Scientist: The target is the PTS system glucose subfamily IIA component, or possibly one domain of it.

Target sequence: MNTQDNINEQNQQSVILKAVVDGDIIPIDDVEDAIFSERMIGDGYGIIPKSSIIYSPVEGMISEVAVTKHAYYIELDSGYKILIHIGENTVLLNGEGFSTQVEKGDHITVGEQLGKVDLDFLKEKGYDVTISVIFLFDKSLSLEVDVHPQTDATAMDTIACQVTYQKAEPLN

Starting minibinder: MLSKEEFIELLKDANMYDMLEIARMMIEQGIPLEEIKKIFEKVLEERGEEREVQDFIFEKIDMLYERWEKKR

Colleague: All structures and binding outcomes here are predictions, with no measurements behind them.

Scientist: Round one makes Asn15→Ser/Asp18→Ser/Leu64→Tyr in the binder. Asn15 hydrogen-bonds to target Glu64 and Tyr73, Asp18 grazes target His70, and Leu64 rests on target Met40. What happens?

Colleague: By the model, binding is about as likely, so the start remains the parent. Ser15 keeps only the hydrogen bond to target Tyr73, while Ser18 and Tyr64 barely reach the target. New contacts elsewhere may offset the losses.

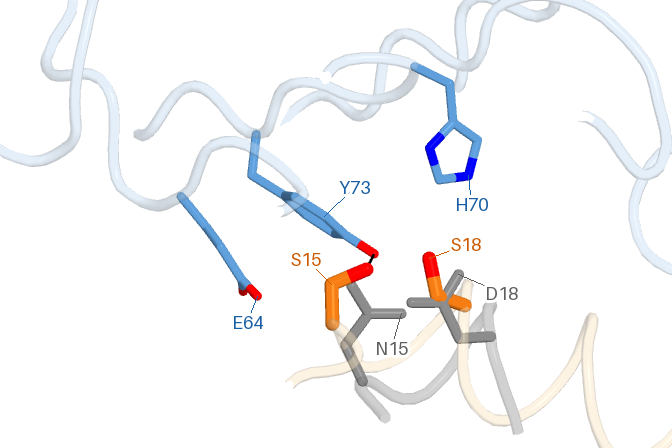
Asn15→Ser/Asp18→Ser near target Glu64, His70 and Tyr73, with old side chains gray, new ones orange and target residues blue. Dashes in these pictures mark polar contacts in a single prediction; the text goes by what most predictions agree on, which may be fewer bonds.

Scientist: What about Tyr17→Val/Met25→Phe/Phe56→Leu? Tyr17 hydrogen-bonds to target Asp33 and lies against Ile35, Phe36, Ile41 and His85. Met25 touches target Asn89 and Leu92, and Phe56 touches target Ile41.

Colleague: This design is predicted less likely to bind. Val17 meets target Phe36, Ile41 and Leu83 without the hydrogen bond, Phe25 keeps only target Leu92, and Leu56 has no steady partner. Binder Arg24 also loses its salt bridge to target Glu88. Any of these could contribute.

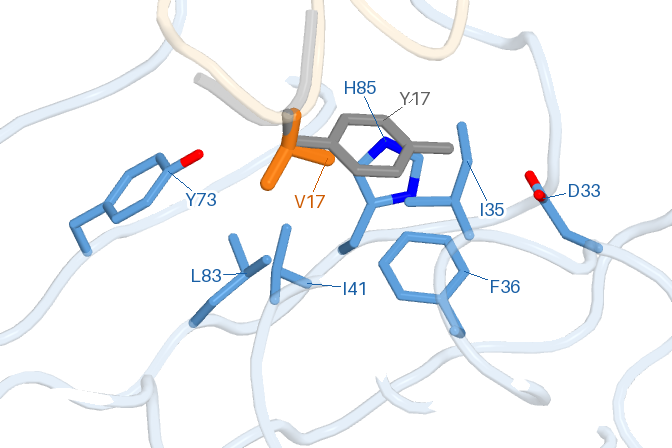
Tyr17→Val among target Asp33, Phe36, Ile41 and Leu83.

Scientist: And Tyr17→Leu alone, replacing that same ring and hydroxyl?

Colleague: Again the model finds binding less likely. Leu17 contacts target Phe36, Ile41, Tyr73 and Leu83, but gives up Asp33, Ile35 and His85. In this parent, the new packing apparently fails to make up for that.

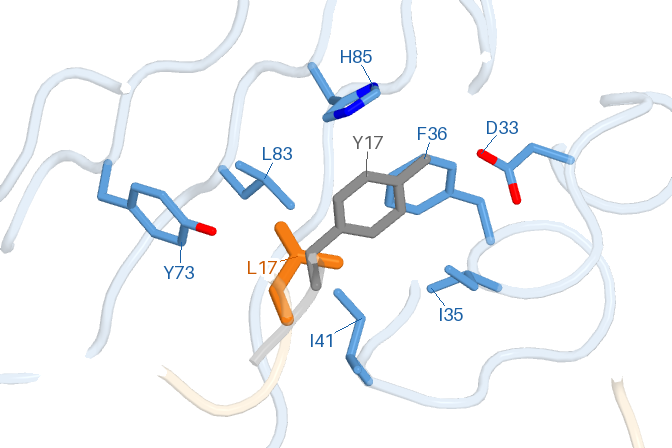
Tyr17→Leu beside target Phe36, Ile41, Tyr73 and Leu83.

Scientist: Next is Met25→Ser/Glu52→Met/Phe56→Tyr/Lys60→Gln. Met25 and Phe56 sit as before, Glu52 pairs with target Lys139, and Lys60 lies on target Met40.

Colleague: Predicted binding becomes far less likely. Tyr56 hydrogen-bonds to the target's Met40 backbone and Gln60 stays on that residue, but Ser25 retains only target Leu92. The salt bridges to target Lys139 and Glu88 vanish. Lost packing and charge pairing probably add up.

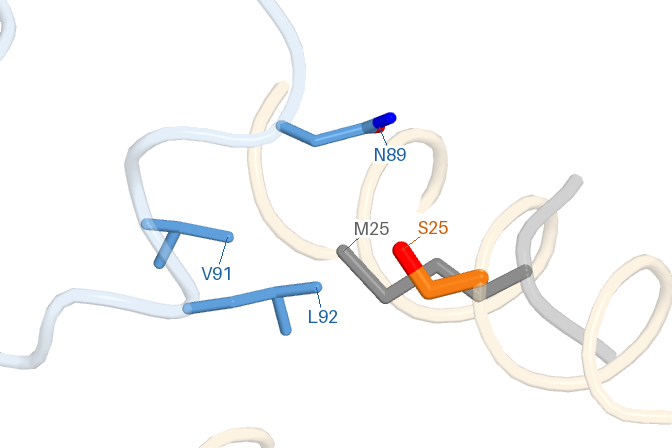
Met25→Ser near target Asn89, Val91 and Leu92.

Scientist: How does Leu20→Met/Leu64→Trp/Arg67→Tyr fare? The leucines cover target Ile35 and Met40, respectively, while Arg67 touches target Ala34 and pairs with Glu38.

Colleague: It is far less likely to bind, by the model, which cannot place it reliably on the target. Tryptophan might crowd the interface, but there are no trustworthy contacts to show that.

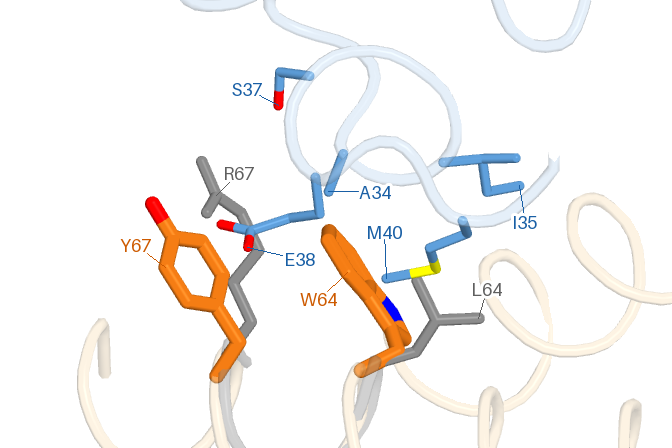
Arg67→Tyr/Leu64→Trp laid onto the parent's pose, near target Ala34, Ile35, Glu38 and Met40.

Scientist: Round six is Met63→Glu. The methionine leans on target Met40.

Colleague: The prediction makes this more likely to bind, and it becomes the parent. Glu63 only brushes target Met40, and binder Asn15 loses its bond to target Glu64. However, binder Asp13 reaches target Val67, and binder Asp18 and Lys60 hydrogen-bond to target His70 and the Met40 backbone, respectively. The benefit may be indirect.

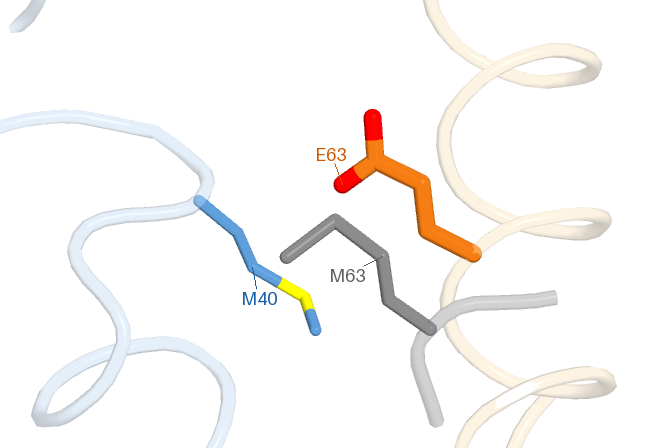
Met63→Glu beside target Met40.

Scientist: Then Asn15→Asp/Asp18→Ser/Lys60→Arg/Arg67→Tyr? In order, the old residues hydrogen-bond to target Tyr73, His70 and the Met40 backbone, and form a salt bridge with Glu38.

Colleague: The modelled chance of binding hardly moves, so the parent stays. All three hydrogen bonds survive. Tyr67 spreads over target Ala34, Glu38 and Met40, perhaps compensating for the salt bridge.

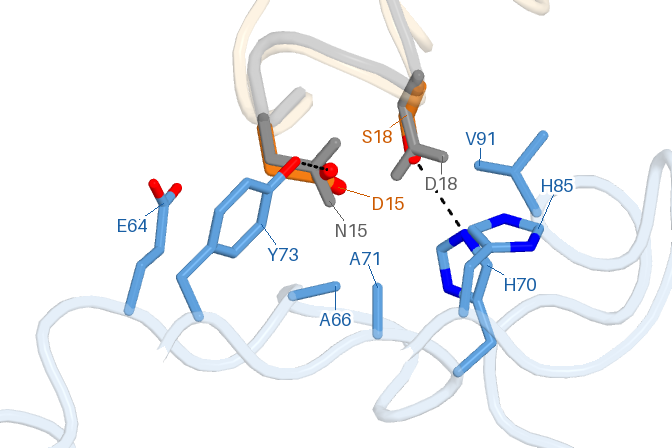
Asn15→Asp/Asp18→Ser near target Ala66, His70, Tyr73 and Val91.

Scientist: Round eight is Asp13→Thr/Asn15→Asp/Arg67→Tyr. Asp13 touches target Val67, Asn15 bonds to target Tyr73, and Arg67 pairs with target Glu38.

Colleague: Binding is more likely, by the model, and all three carry forward. Thr13 stays on target Val67, Asp15 keeps its hydrogen bond despite nearing the negative target Glu64, and Tyr67 packs as in round seven. Binder Met16 and Trp68 gain contacts too. Threonine plausibly suits a valine neighbour better than aspartate does, but its effect isn't isolated.

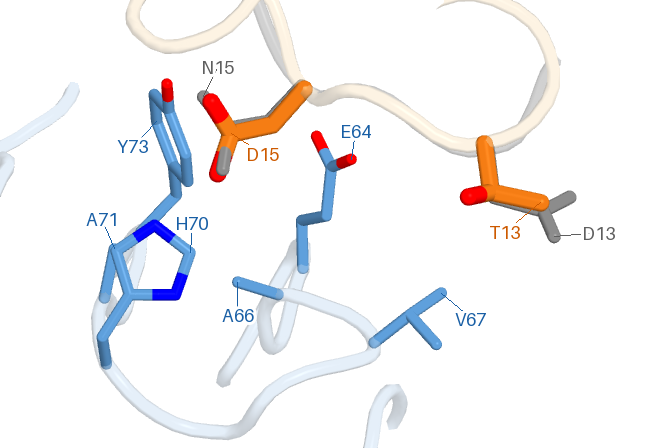
Asn15→Asp/Asp13→Thr near target Glu64, Val67 and Tyr73.

Scientist: What does Leu20→Ile do, where leucine sits on target Ile35?

Colleague: It leaves predicted binding about as likely, and isn't kept. Ile20 holds the same contact, though some packing elsewhere slips. Either isomer seems able to cover this hydrophobic spot.

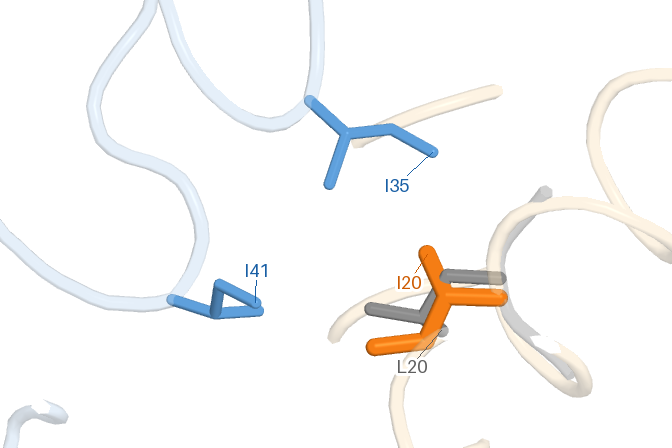
Leu20→Ile near target Ile35 and Ile41.

Scientist: Now Tyr17→Val/Arg24→Lys/Met25→Ile/Lys60→Arg. Tyr17 bonds to target Asp33 and packs around Phe36. Arg24 engages target Glu88 and Asn89, Met25 covers target Asn89 and Leu92, and Lys60 holds target Met40.

Colleague: This combination is predicted more likely to bind and becomes the parent. Val17 nestles against target Phe36, Leu83 and His85, preserving a backbone hydrogen bond to target Tyr73. Lys24 keeps arginine's partners and adds a salt bridge to target Asp33, possibly standing in for the tyrosine hydroxyl. Ile25 retains its contacts, while Arg60 packs without its hydrogen bond.

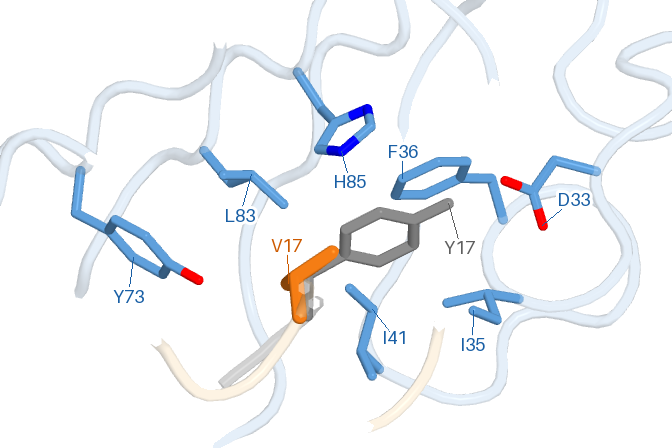
Tyr17→Val near target Phe36, Tyr73, Leu83 and His85.

Scientist: Suppose that valine, against target Phe36, Leu83 and His85, is reversed with Val17→Tyr?

Colleague: The model rates binding far less likely. Tyrosine regains target Asp33 and Ile35, but binder Leu20 and Glu21 lose their hold on that isoleucine. The ring may displace its neighbours. Valine clearly beats tyrosine in this parent's prediction, so given rounds two and three, the preferred size seems to depend on the surrounding residues.

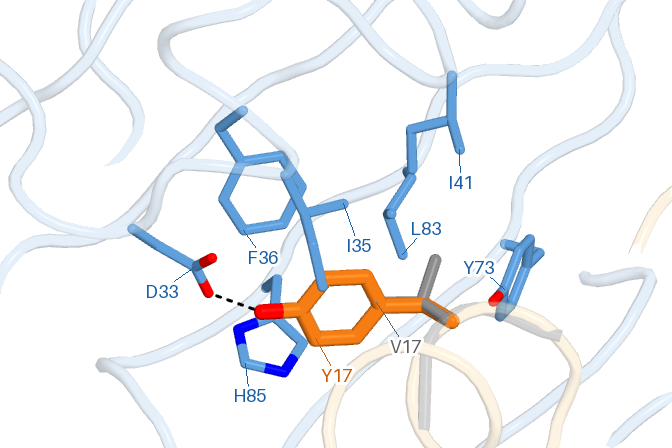
Val17→Tyr among target Asp33, Ile35, Phe36 and His85.

Scientist: And Leu2→Glu, at a loop residue that just skims target Leu92?

Colleague: Binding looks no more or less likely to the model, so the parent stands. Glu2 does lie against target Leu92, but this contact is probably peripheral.

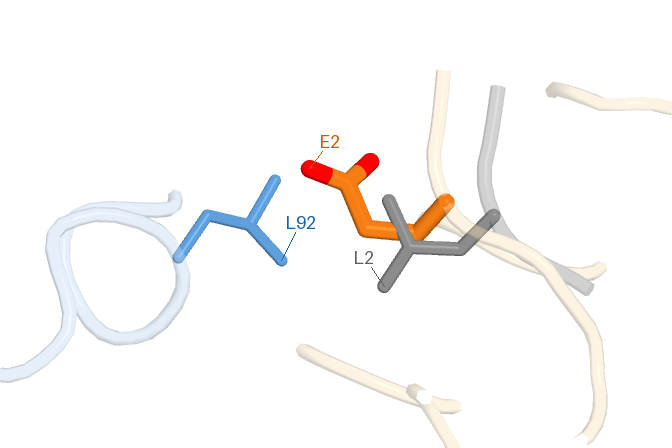
Leu2→Glu beside target Leu92.

Scientist: How about Leu64→Met? That leucine now spans target Ile35 and Met40.

Colleague: The variant is less likely to bind, by the model. Met64 touches the same pair, so the contacts don't explain it. Methionine's greater flexibility might make it costlier to hold in place.

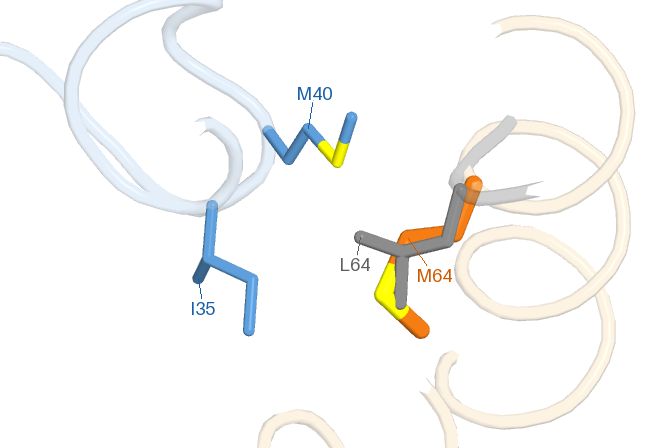
Leu64→Met beside target Ile35 and Met40.

Scientist: Round fourteen is Ile25→Asn/Glu52→Asp/Arg60→Ile/Leu64→Tyr. Ile25 covers target Asn89 and Leu92, Glu52 pairs with target Lys139, and Arg60 and Leu64 share target Met40, with the leucine also on target Ile35.

Colleague: The predicted likelihood of binding falls. Ile60 and Tyr64 still pack, but Asn25 trades its packing for a hydrogen bond to target Asn89, and the shorter Asp52 loses the salt bridge. Binder Leu20 and Glu21 also leave target Ile35. Thinner hydrophobic coverage is one plausible cause.

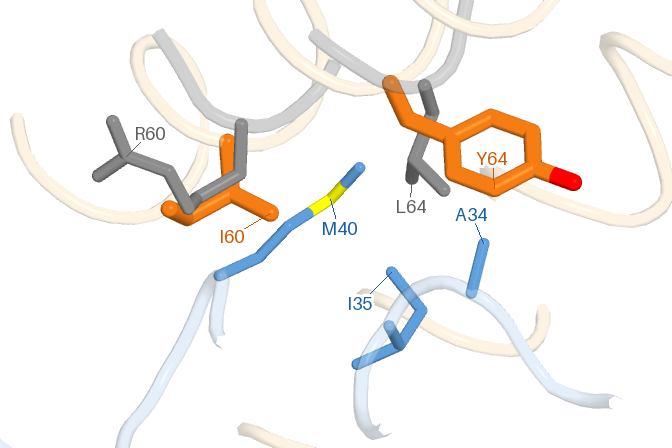
Leu64→Tyr/Arg60→Ile near target Ala34, Ile35 and Met40.

Scientist: What of Asp18→Ser alone? The aspartate hydrogen-bonds to target His70 and touches Val91.

Colleague: By the model it is more likely to bind, giving a new parent. Ser18 keeps both interactions, and binder Asp15 gains target Ala66. A small neutral hydroxyl may bond with less cost in shedding water. The combinations in rounds one and seven showed no such gain, so context probably matters.

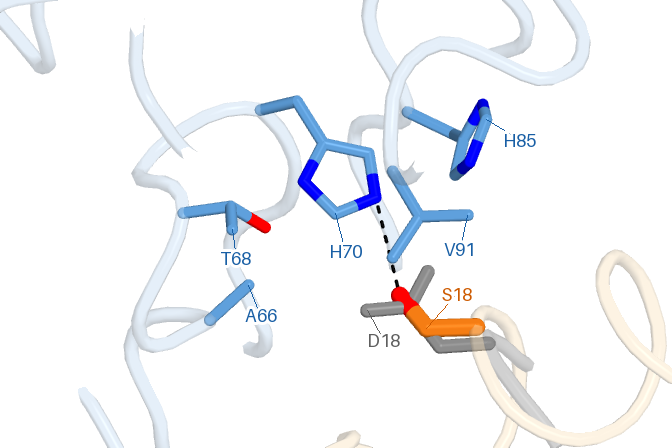
Asp18→Ser near target Ala66, His70 and Val91.

Scientist: Then Glu21→Ala? Glu21 touches target Ile35 and bonds to the target's Asn89 backbone, close to the like-charged Asp33.

Colleague: Its predicted prospects of binding are about the same, and glutamate stays. Ala21 only grazes target Ile35 and Val91. Relief from repulsion may cancel the lost bond and packing.

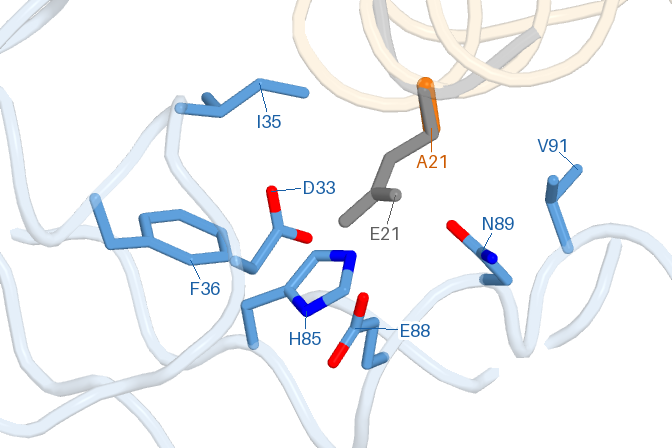
Glu21→Ala near target Asp33, Ile35, Asn89 and Val91.

Scientist: And Glu63→Met, where glutamate now rests against target Met40?

Colleague: Binding is about equally likely in the model, so the parent is unchanged. Methionine makes the same contact. Glutamate's advantage in round six apparently depended on that earlier setting.

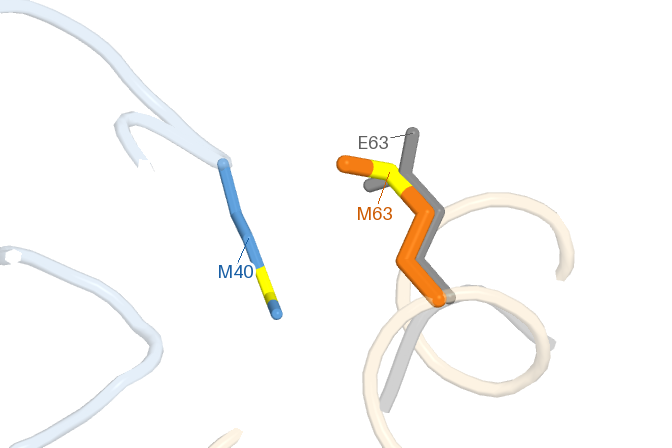
Glu63→Met next to target Met40.

Scientist: Which design is best overall?

Colleague: The one from round fifteen, carrying Asp13→Thr/Asn15→Asp/Tyr17→Val/Asp18→Ser/Arg24→Lys/Met25→Ile/Lys60→Arg/Met63→Glu/Arg67→Tyr. It is far more likely to bind than the start, by the model, and its interface is predicted with confidence.

Final sequence: MLSKEEFIELLKTADMVSMLEIAKIMIEQGIPLEEIKKIFEKVLEERGEEREVQDFIFERIDELYEYWEKKR

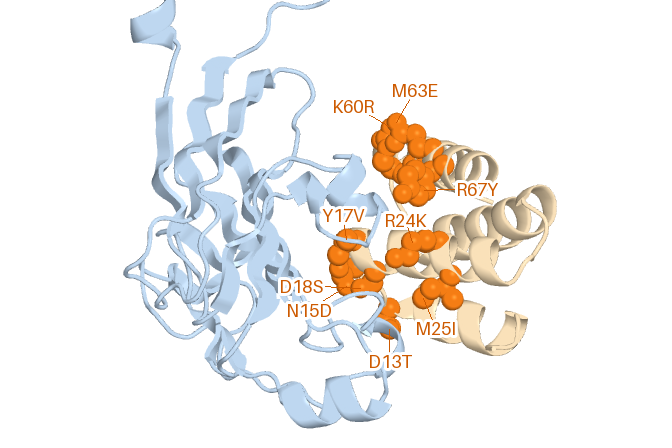
The final complex, with the target pale blue, the binder pale orange and side chains differing from the start as orange spheres.

Scientist: So what does this target want from a binder?

Colleague: The predictions favor hydrophobic packing bordered by polar contacts. On the binder's second helix, that means a compact valine at 17 against target Phe36, Ile41, Leu83 and His85, together with Lys24 pairing with target Asp33. Leucine or isoleucine at 20 covers target Ile35, and Ile25 covers target Leu92. Nearby, binder Asp15 and Ser18 hydrogen-bond to target Tyr73 and His70.

On the fourth helix, the favored design puts Phe56 on target Ile41, Arg60 on target Met40, Leu64 across target Ile35 and Met40, and Tyr67 on target Ala34 and Glu38. Several of these choices are supported only in combination, and binder positions 2, 21 and 63 tolerate the late alternatives tried.

The predictions argue against methionine at 64, against tyrosine at 17 once its neighbours have changed, and, less directly, against tryptophan at 64 or small polar residues at 25. They favor keeping target Ile35 covered and judging each substitution in its own parent.